# Designing a minibinder against a bacterial DUF4411 family protein

Our target was a bacterial DUF4411 family protein: MAQYQNVVGWAQSRSGHYTSAAITEFLSTTEADAFLVAYAMKYREVKIVTKESSNPNMKNRIKLPEPCDAFGIQYCNLITMFREINERF

The starting minibinder was: MSLKLKKKIAKSIVDNLIEEIKESEGGSKRAVKNVKRDMPRLEKTLVRMLILGEEIPPSEEYEEPKIRNVKLDKKGNPLAFLLELKKKSN

The two are predicted to dock like this:
Amino acid sequence: MAQYQNVVGWAQSRSGHYTSAAITEFLSTTEADAFLVAYAMKYREVKIVTKESSNPNMKNRIKLPEPCDAFGIQYCNLITMFREINERF
Amino acid sequence: MSLKLKKKIAKSIVDNLIEEIKESEGGSKRAVKNVKRDMPRLEKTLVRMLILGEEIPPSEEYEEPKIRNVKLDKKGNPLAFLLELKKKSN
């Protein structure tokens, strides 16, 4: 709950960079990204696996790596996930 | 979520992993062959991780990885999900 409010506050604070449509879409209840970030803020050992690459210059869409970087959330691609699973299981 | 759906999601993750290996490895036949050889085991592991992530909450003693909150695109490809890797205490 509190973590989600922090993610919302971060997104709303970015109006100097992102379009209002991008912020609205990121905070949409049909969009899972803000909830994924909030969940990962609560659990230090959680990683977000994503196909998205960081593009902080993009204005028309908040890509998942950007809030991850802002909140210190670890994320990785499918190849890294596969290697970690294979090493441990 | 039904077992059939979990298997479909696991298959989708494996297929997308193969595509990422092809893109990352420059089409390495060895890397692709290794993933295909392990594919049945990988699919079983991913289904178990989805079951644990959805039906069995994490505990302080839980060490097995879990996959939760899989977000799919319109084609059924995985866009994002949570991977829970809990380390043991020393």

All structures and outcomes here were computed rather than measured, so real binding may differ.

## The binder's loops and strands

The first trial combined E20D in helix 1 with the loop substitutions E64N, P65I and K71Y. The starting design, our first reference, had no reliable pose, so I couldn't say what the old residues touched. In a word, the prediction was worse. The variant had no reliable pose either, leaving no contacts to explain why.

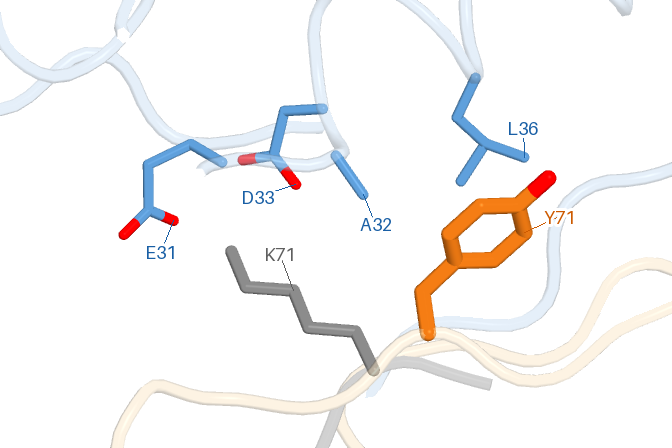
K71Y is shown with target Glu31, Ala32, Asp33 and Leu36, with the old side chain gray, the new one orange and the target's residues blue. Throughout, dashed lines are the polar contacts of just the one model drawn; the text goes by what most predictions agree on, which may be fewer bonds.

Trial 2 made E63N and P65M in a loop and E84N in strand 2, again with no known contacts to go on. Against the reference, it won on predicted binding by a wide margin and became the new reference. A pose emerged in which binder Met65 rested on target Glu84 and Ile85, binder Asn84 grazed target Glu45 and Val46, and binder Asn63 made no lasting contact. Removing an acid near target Glu45 may have relieved repulsion, though no substitution was tested alone.

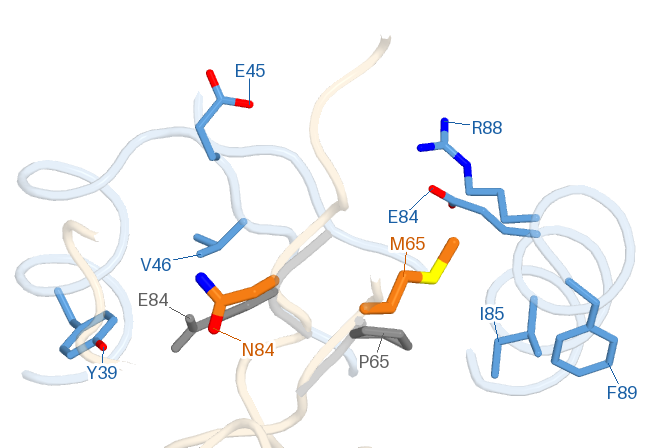
P65M and E84N are shown with target residues including Glu45, Val46, Glu84 and Ile85.

Trial 3 brought L46P, M65Q and I67Y, whose old residues touched target Phe82, Glu84 and Ile85, and Met81, respectively. The expected consequence for complex formation was a large loss. No reliable pose remained. I suspected the proline, which lacks the backbone hydrogen bond donor a helix needs and may have disrupted helix 2.

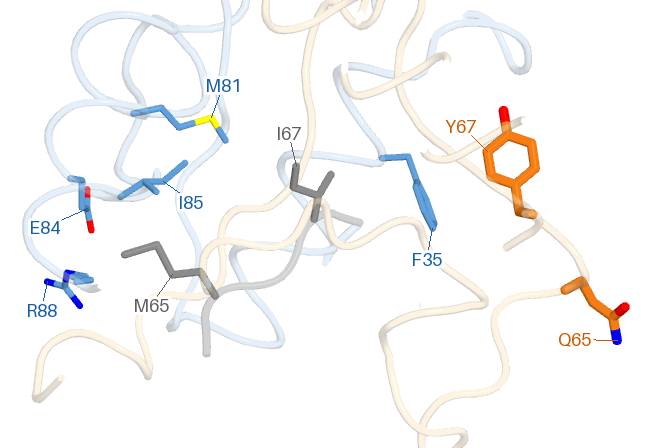
I67Y and M65Q are overlaid on the earlier pose, near target Met81, Glu84 and Ile85.

## Around target Leu78 and Ile79

Trial 4 made E20L, R41F and K86D. Binder Glu20 lay against target Leu78 and Ile79 and hydrogen-bonded to their backbone, while the other two had no stable contacts. Predicted binding afterward was sharply reduced. The pose became uncertain, plausibly because a leucine side chain cannot make those bonds.

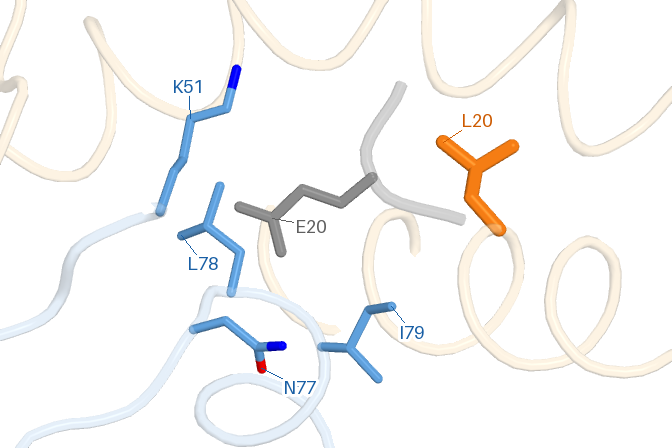
E20L is overlaid on the earlier pose, near target Asn77, Leu78 and Ile79.

Trial 5 repeated E20L with F81H and N84H. Binder Phe81 paired backbones with target Val49 and leaned on Val49, Leu78 and Met81 there, while binder Asn84 only skimmed the surface. I'd sum up the prediction as far worse. No dependable pose was found. Besides the loss of Glu20, a polar histidine probably suited that greasy patch poorly.

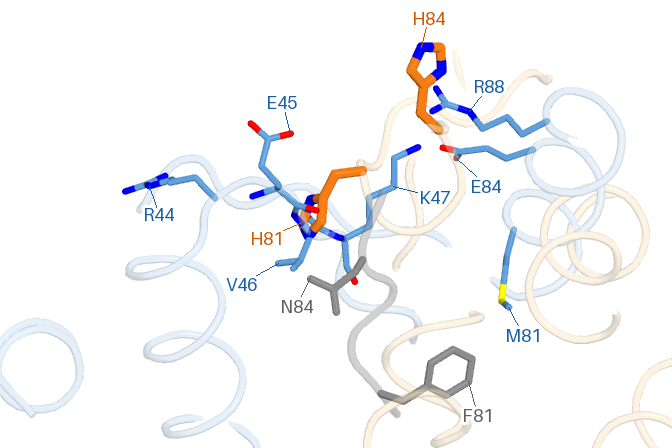
F81H and N84H are overlaid on the earlier pose, near target Glu45, Val46, Lys47 and Met81.

Trial 6 joined E20L to M65F and L83W. Alongside the Glu20 and Met65 contacts we've met, binder Leu83 paired backbones with target Lys47 and touched target Val49 and Met81. Against the reference, the variant lost heavily on modelled binding and could not be placed reliably. The big rings may have crowded the interface, but the thread through all three trials was E20L.

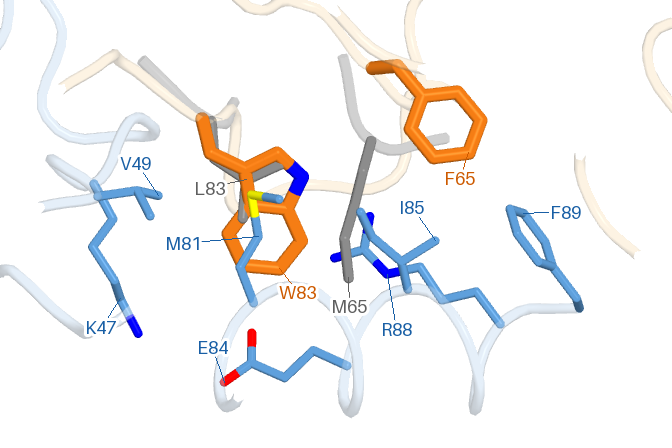
L83W and M65F are shown near target Lys47, Val49, Met81, Glu84 and Ile85.

Trial 7 made N16W, L17M, S24L and L79M. Binder Leu17 sat on target Leu78, Ile79 and Phe82, and the others brushed target Leu78, Ile79, and Val49 through Lys51, respectively. The computed consequence for the complex was no real difference, so the reference stayed. Yet binder Trp16 spread over target Val49 through Lys51 and Leu78, binder Met17 traded target Ile79 for Phe89, and binder Met79 gained a backbone bond to target Lys51. Lost contacts elsewhere, and binder Lys71 approaching the like-charged target Arg61, may have offset these additions.

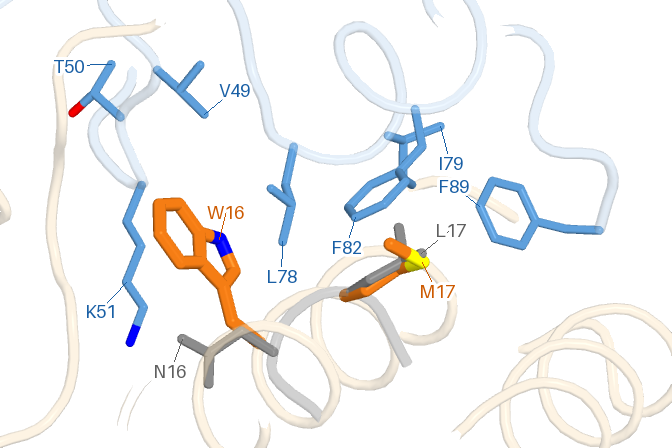
L17M and N16W are shown near target Val49, Lys51, Leu78, Phe82 and Phe89.

Trial 8 combined L17F, M65P, K66L and N84T. Binder Leu17 and Met65 occupied the patches around target Phe82 and Ile85, binder Asn84 grazed target Glu45 and Val46, and binder Lys66 had no steady partner. In a word, the prediction was better, and this became the reference. Binder Phe17 kept leucine's contacts and added target Phe89. Binder Pro65 retained target Ile85, binder Thr84 brushed target Val46, and binder Leu66 stayed unengaged. The ring may have filled its patch more fully, but I couldn't credit it alone.

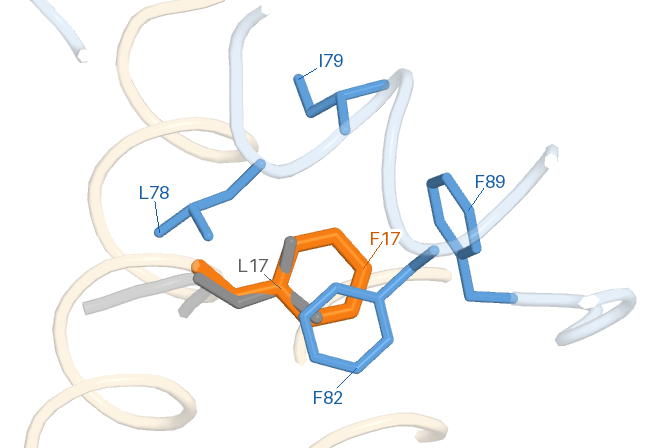
L17F is shown with target Leu78, Ile79, Phe82 and Phe89.

## Around target Tyr39 and Glu87

Trial 9 made L42Y, P58F, F81K and L82S. Binder Leu42 touched target Glu87, and binder Pro58 touched target Tyr39 and Tyr43. Next to the backbone-paired Phe81, binder Leu82 nestled against target Leu36, Tyr39 and Ile48. Against the reference, this lost badly on predicted binding, with no trustworthy pose. Making two neighboring strand residues polar probably removed important hydrophobic packing.

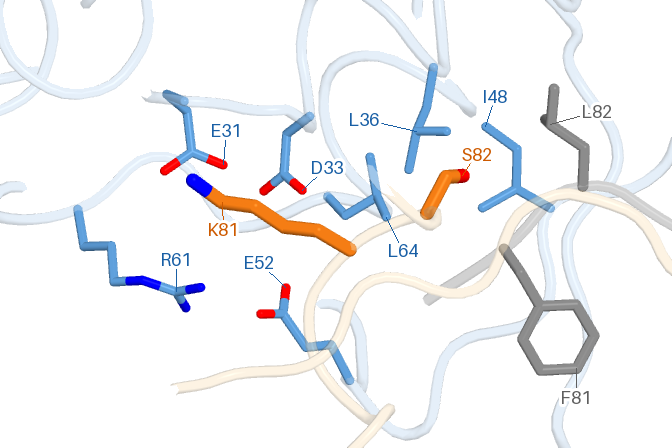
F81K and L82S are overlaid on the earlier pose, near target Leu36, Ile48 and Leu64.

Trial 10 tried L42N, R68K and L79Q. Binder Leu42 rested on target Glu87, while the other two only grazed target Tyr39 and Val49 through Lys51. The expected consequence for complex formation was a loss. The light contacts survived, but binder Asn42 no longer held target Glu87, perhaps being too polar to pack as leucine had.

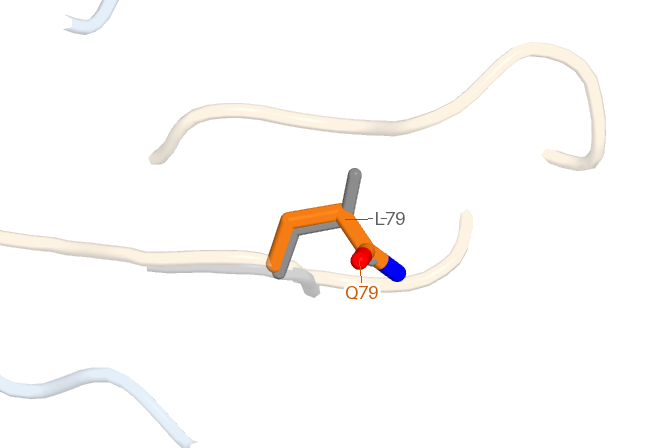
L79Q is shown with no target residue close enough to draw.

## Around target Phe82 and Phe89

Trial 11 made F17L, N63E and T84F. Binder Phe17 touched target Leu78, Ile79, Phe82 and Phe89, binder Asn63 had no steady partner, and binder Thr84 brushed target Val46. Predicted binding afterward was about unchanged, and the reference stayed. Binder Leu17 reached the same partners as the ring, and binder Phe84 settled on target Tyr39, Tyr43 and Val46. Notice that this variant differed from the start only at positions 66 and 84, which suggested that removing binder Glu84 had mattered in trial 2.

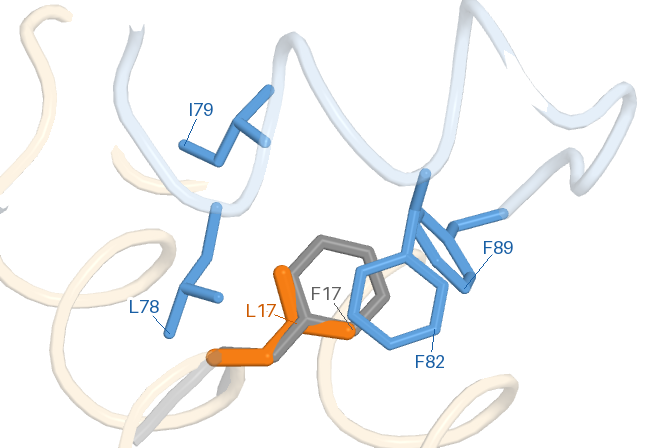
F17L is shown with target Leu78, Ile79, Phe82 and Phe89.

Trial 12 combined I13A, F17H and A31S. Flanking Phe17, binder Ile13 touched target Leu78 and Phe82, and binder Ala31 touched target Phe89. I'd sum up this prediction as far worse. The pose shifted: binder His17 kept only target Ile79, and binder Ser31 came away, although Ala13 kept its partners. Binder Glu20 also lost its bonds to the target backbone. Smaller or more polar residues probably loosened the cluster that positioned helix 1.

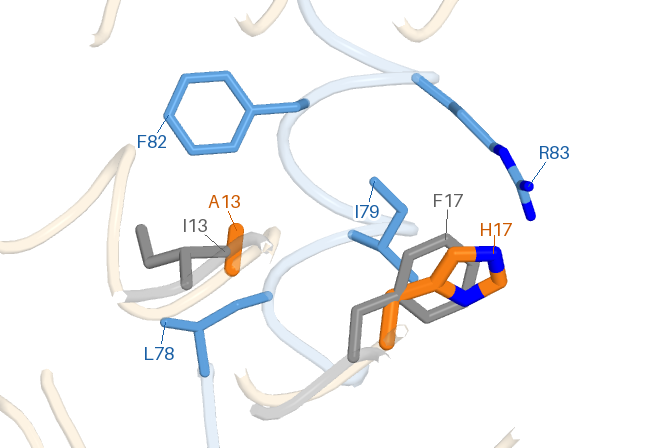
F17H and I13A are shown near target Leu78, Ile79 and Phe82, with the old binder overlaid on the new pose.

Trial 13 joined F17L, in that same cluster, to L42Y and L85E, whose leucines touched target Glu87 and Glu84, respectively. Against the reference, it lost on computed binding. Binder Leu17 kept its partners, and binder Tyr42 added target Phe82 and a hydrogen bond to the backbone of target Arg88. Binder Glu85 formed a salt bridge with target Lys47 but sat near target Glu84, and that repulsion may have outweighed the gains.

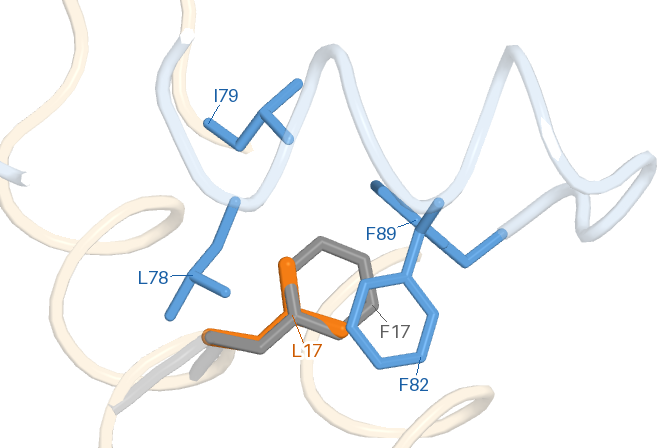
F17L is shown beside target Leu78, Ile79, Phe82 and Phe89.

Trial 14 made I13T, N16S, F17L and L46V. Binder Ile13, Phe17 and Leu46 all met target Phe82, and binder Asn16 skimmed target Leu78. Modelled binding afterward was reduced. Most contacts persisted, but binder Thr13 lost target Leu78. Trimming several side chains together likely left the cluster less well filled.

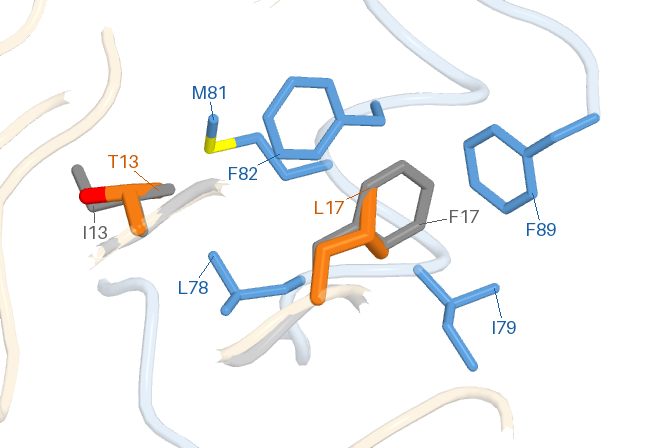
F17L and I13T are shown with target Leu78, Ile79, Met81, Phe82 and Phe89.

Trial 15 brought E20G, I21L, R41A and R68H. Binder Glu20 bonded to the target backbone, and binder Ile21 touched target Ile79 and Phe89. In this reference, binder Arg41 formed a salt bridge with target Glu87, and binder Arg68 grazed target Tyr39. In short, the prediction was far worse. The hydrogen bonds and that salt bridge vanished, binder Leu21 lost target Phe89, and binder His68 still only grazed. A new salt bridge from binder Asp38 to target Arg88 apparently could not compensate.

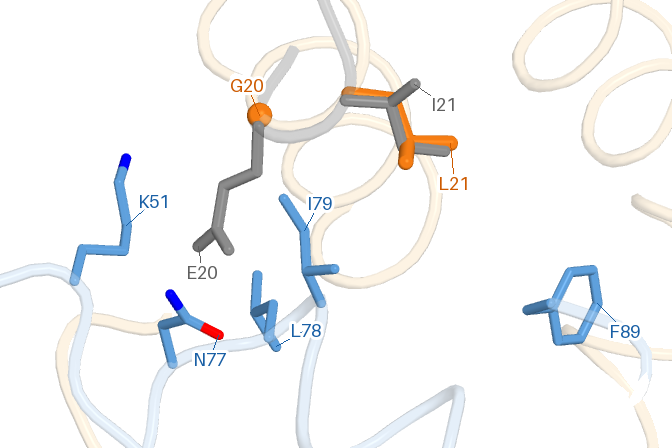
E20G and I21L are shown near target Asn77, Leu78, Ile79 and Phe89.

## Around target Met81 and Ile85

Trial 16 combined M49E, P65M and L83Q. Binder Met49 and Pro65 both touched target Ile85, and binder Leu83 lay on target Val49 and Met81. The predicted consequence for complex formation was a large loss, with no reliable pose. Since Met65 had been tolerated earlier, I suspected the charged and polar newcomers facing hydrophobic partners.

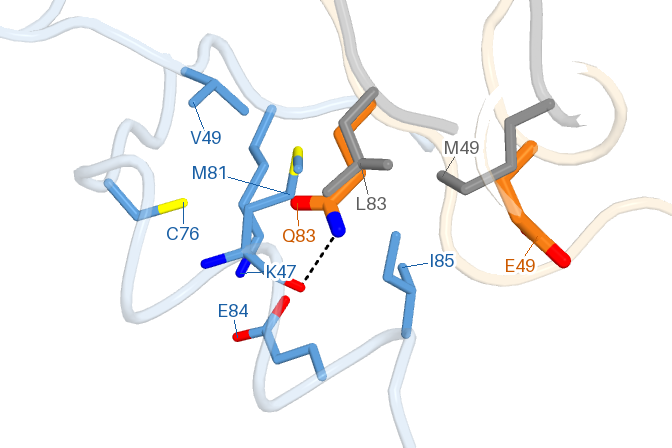
L83Q and M49E are shown near target Val49, Met81 and Ile85.

Trial 17 made F17L, L83F and T84F, where the old residues touched the target's Phe82 cluster, its Val49 and Met81, and, lightly, its Val46. Against the reference, this roughly tied on predicted binding and was not carried forward. Binder Leu17 kept its partners, binder Phe83 kept its backbone bond and added target Glu84 and Ile85, and binder Phe84 lay on target Tyr39 and Val46. The strand seemed to have room for these rings without clearly benefiting.

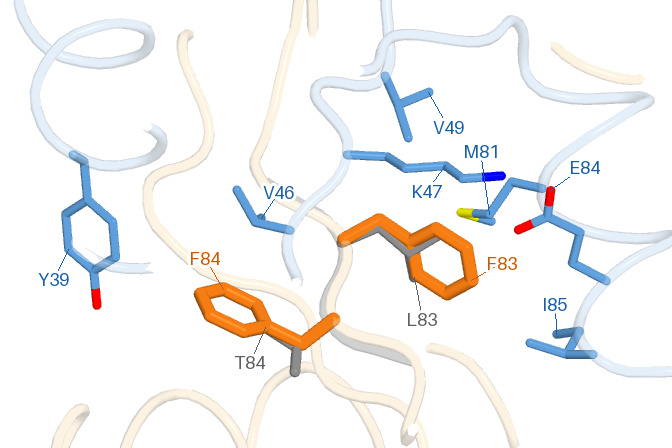
L83F and T84F are shown near target Tyr39, Val46, Val49, Met81 and Ile85.

## What this target wants

The best design came from trial 8, carried L17F, E63N, K66L and E84T, and was predicted to bind far better than the start: MSLKLKKKIAKSIVDNFIEEIKESEGGSKRAVKNVKRDMPRLEKTLVRMLILGEEIPPSEEYNEPLIRNVKLDKKGNPLAFLLTLKKKSN

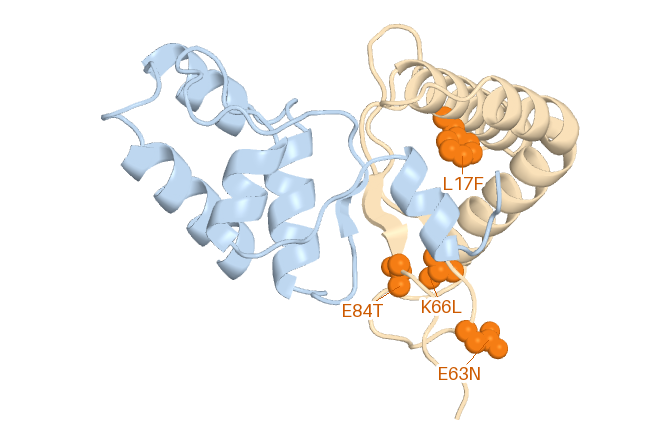
The final complex is shown with the target pale blue, the binder pale orange and the side chains that differ from the start as orange spheres.

So what should you take away? Substitutions always came in groups, so each lesson is an inference. The predictions favored hydrophobic cover for target Leu78, Ile79, Phe82 and Phe89, supplied by binder Ile13, Ile21, Ala31, Val35, Leu46 and either phenylalanine or leucine at 17. Beside that cluster, they favored binder Glu20 hydrogen-bonding to the backbone of target Leu78 and Ile79.

They also favored a binder strand with hydrophobic side chains at 81 through 83, paired with the backbone of target Lys47 and Val49, and an uncharged residue at binder position 84. Nonpolar binder residues at 49 and 65 covered target Ile85, while binder Leu42, Pro58 and Leu85 added packing. Binder Arg41 formed a salt bridge with target Glu87, as binder Lys71 did with target Glu31 and Asp33.

The predictions disfavored replacing binder Glu20, putting polar or undersized residues on the hydrophobic patches, introducing proline at 46 in helix 2, and placing acids near target Glu45 or Glu84. Extra contacts alone were not enough to improve predicted binding.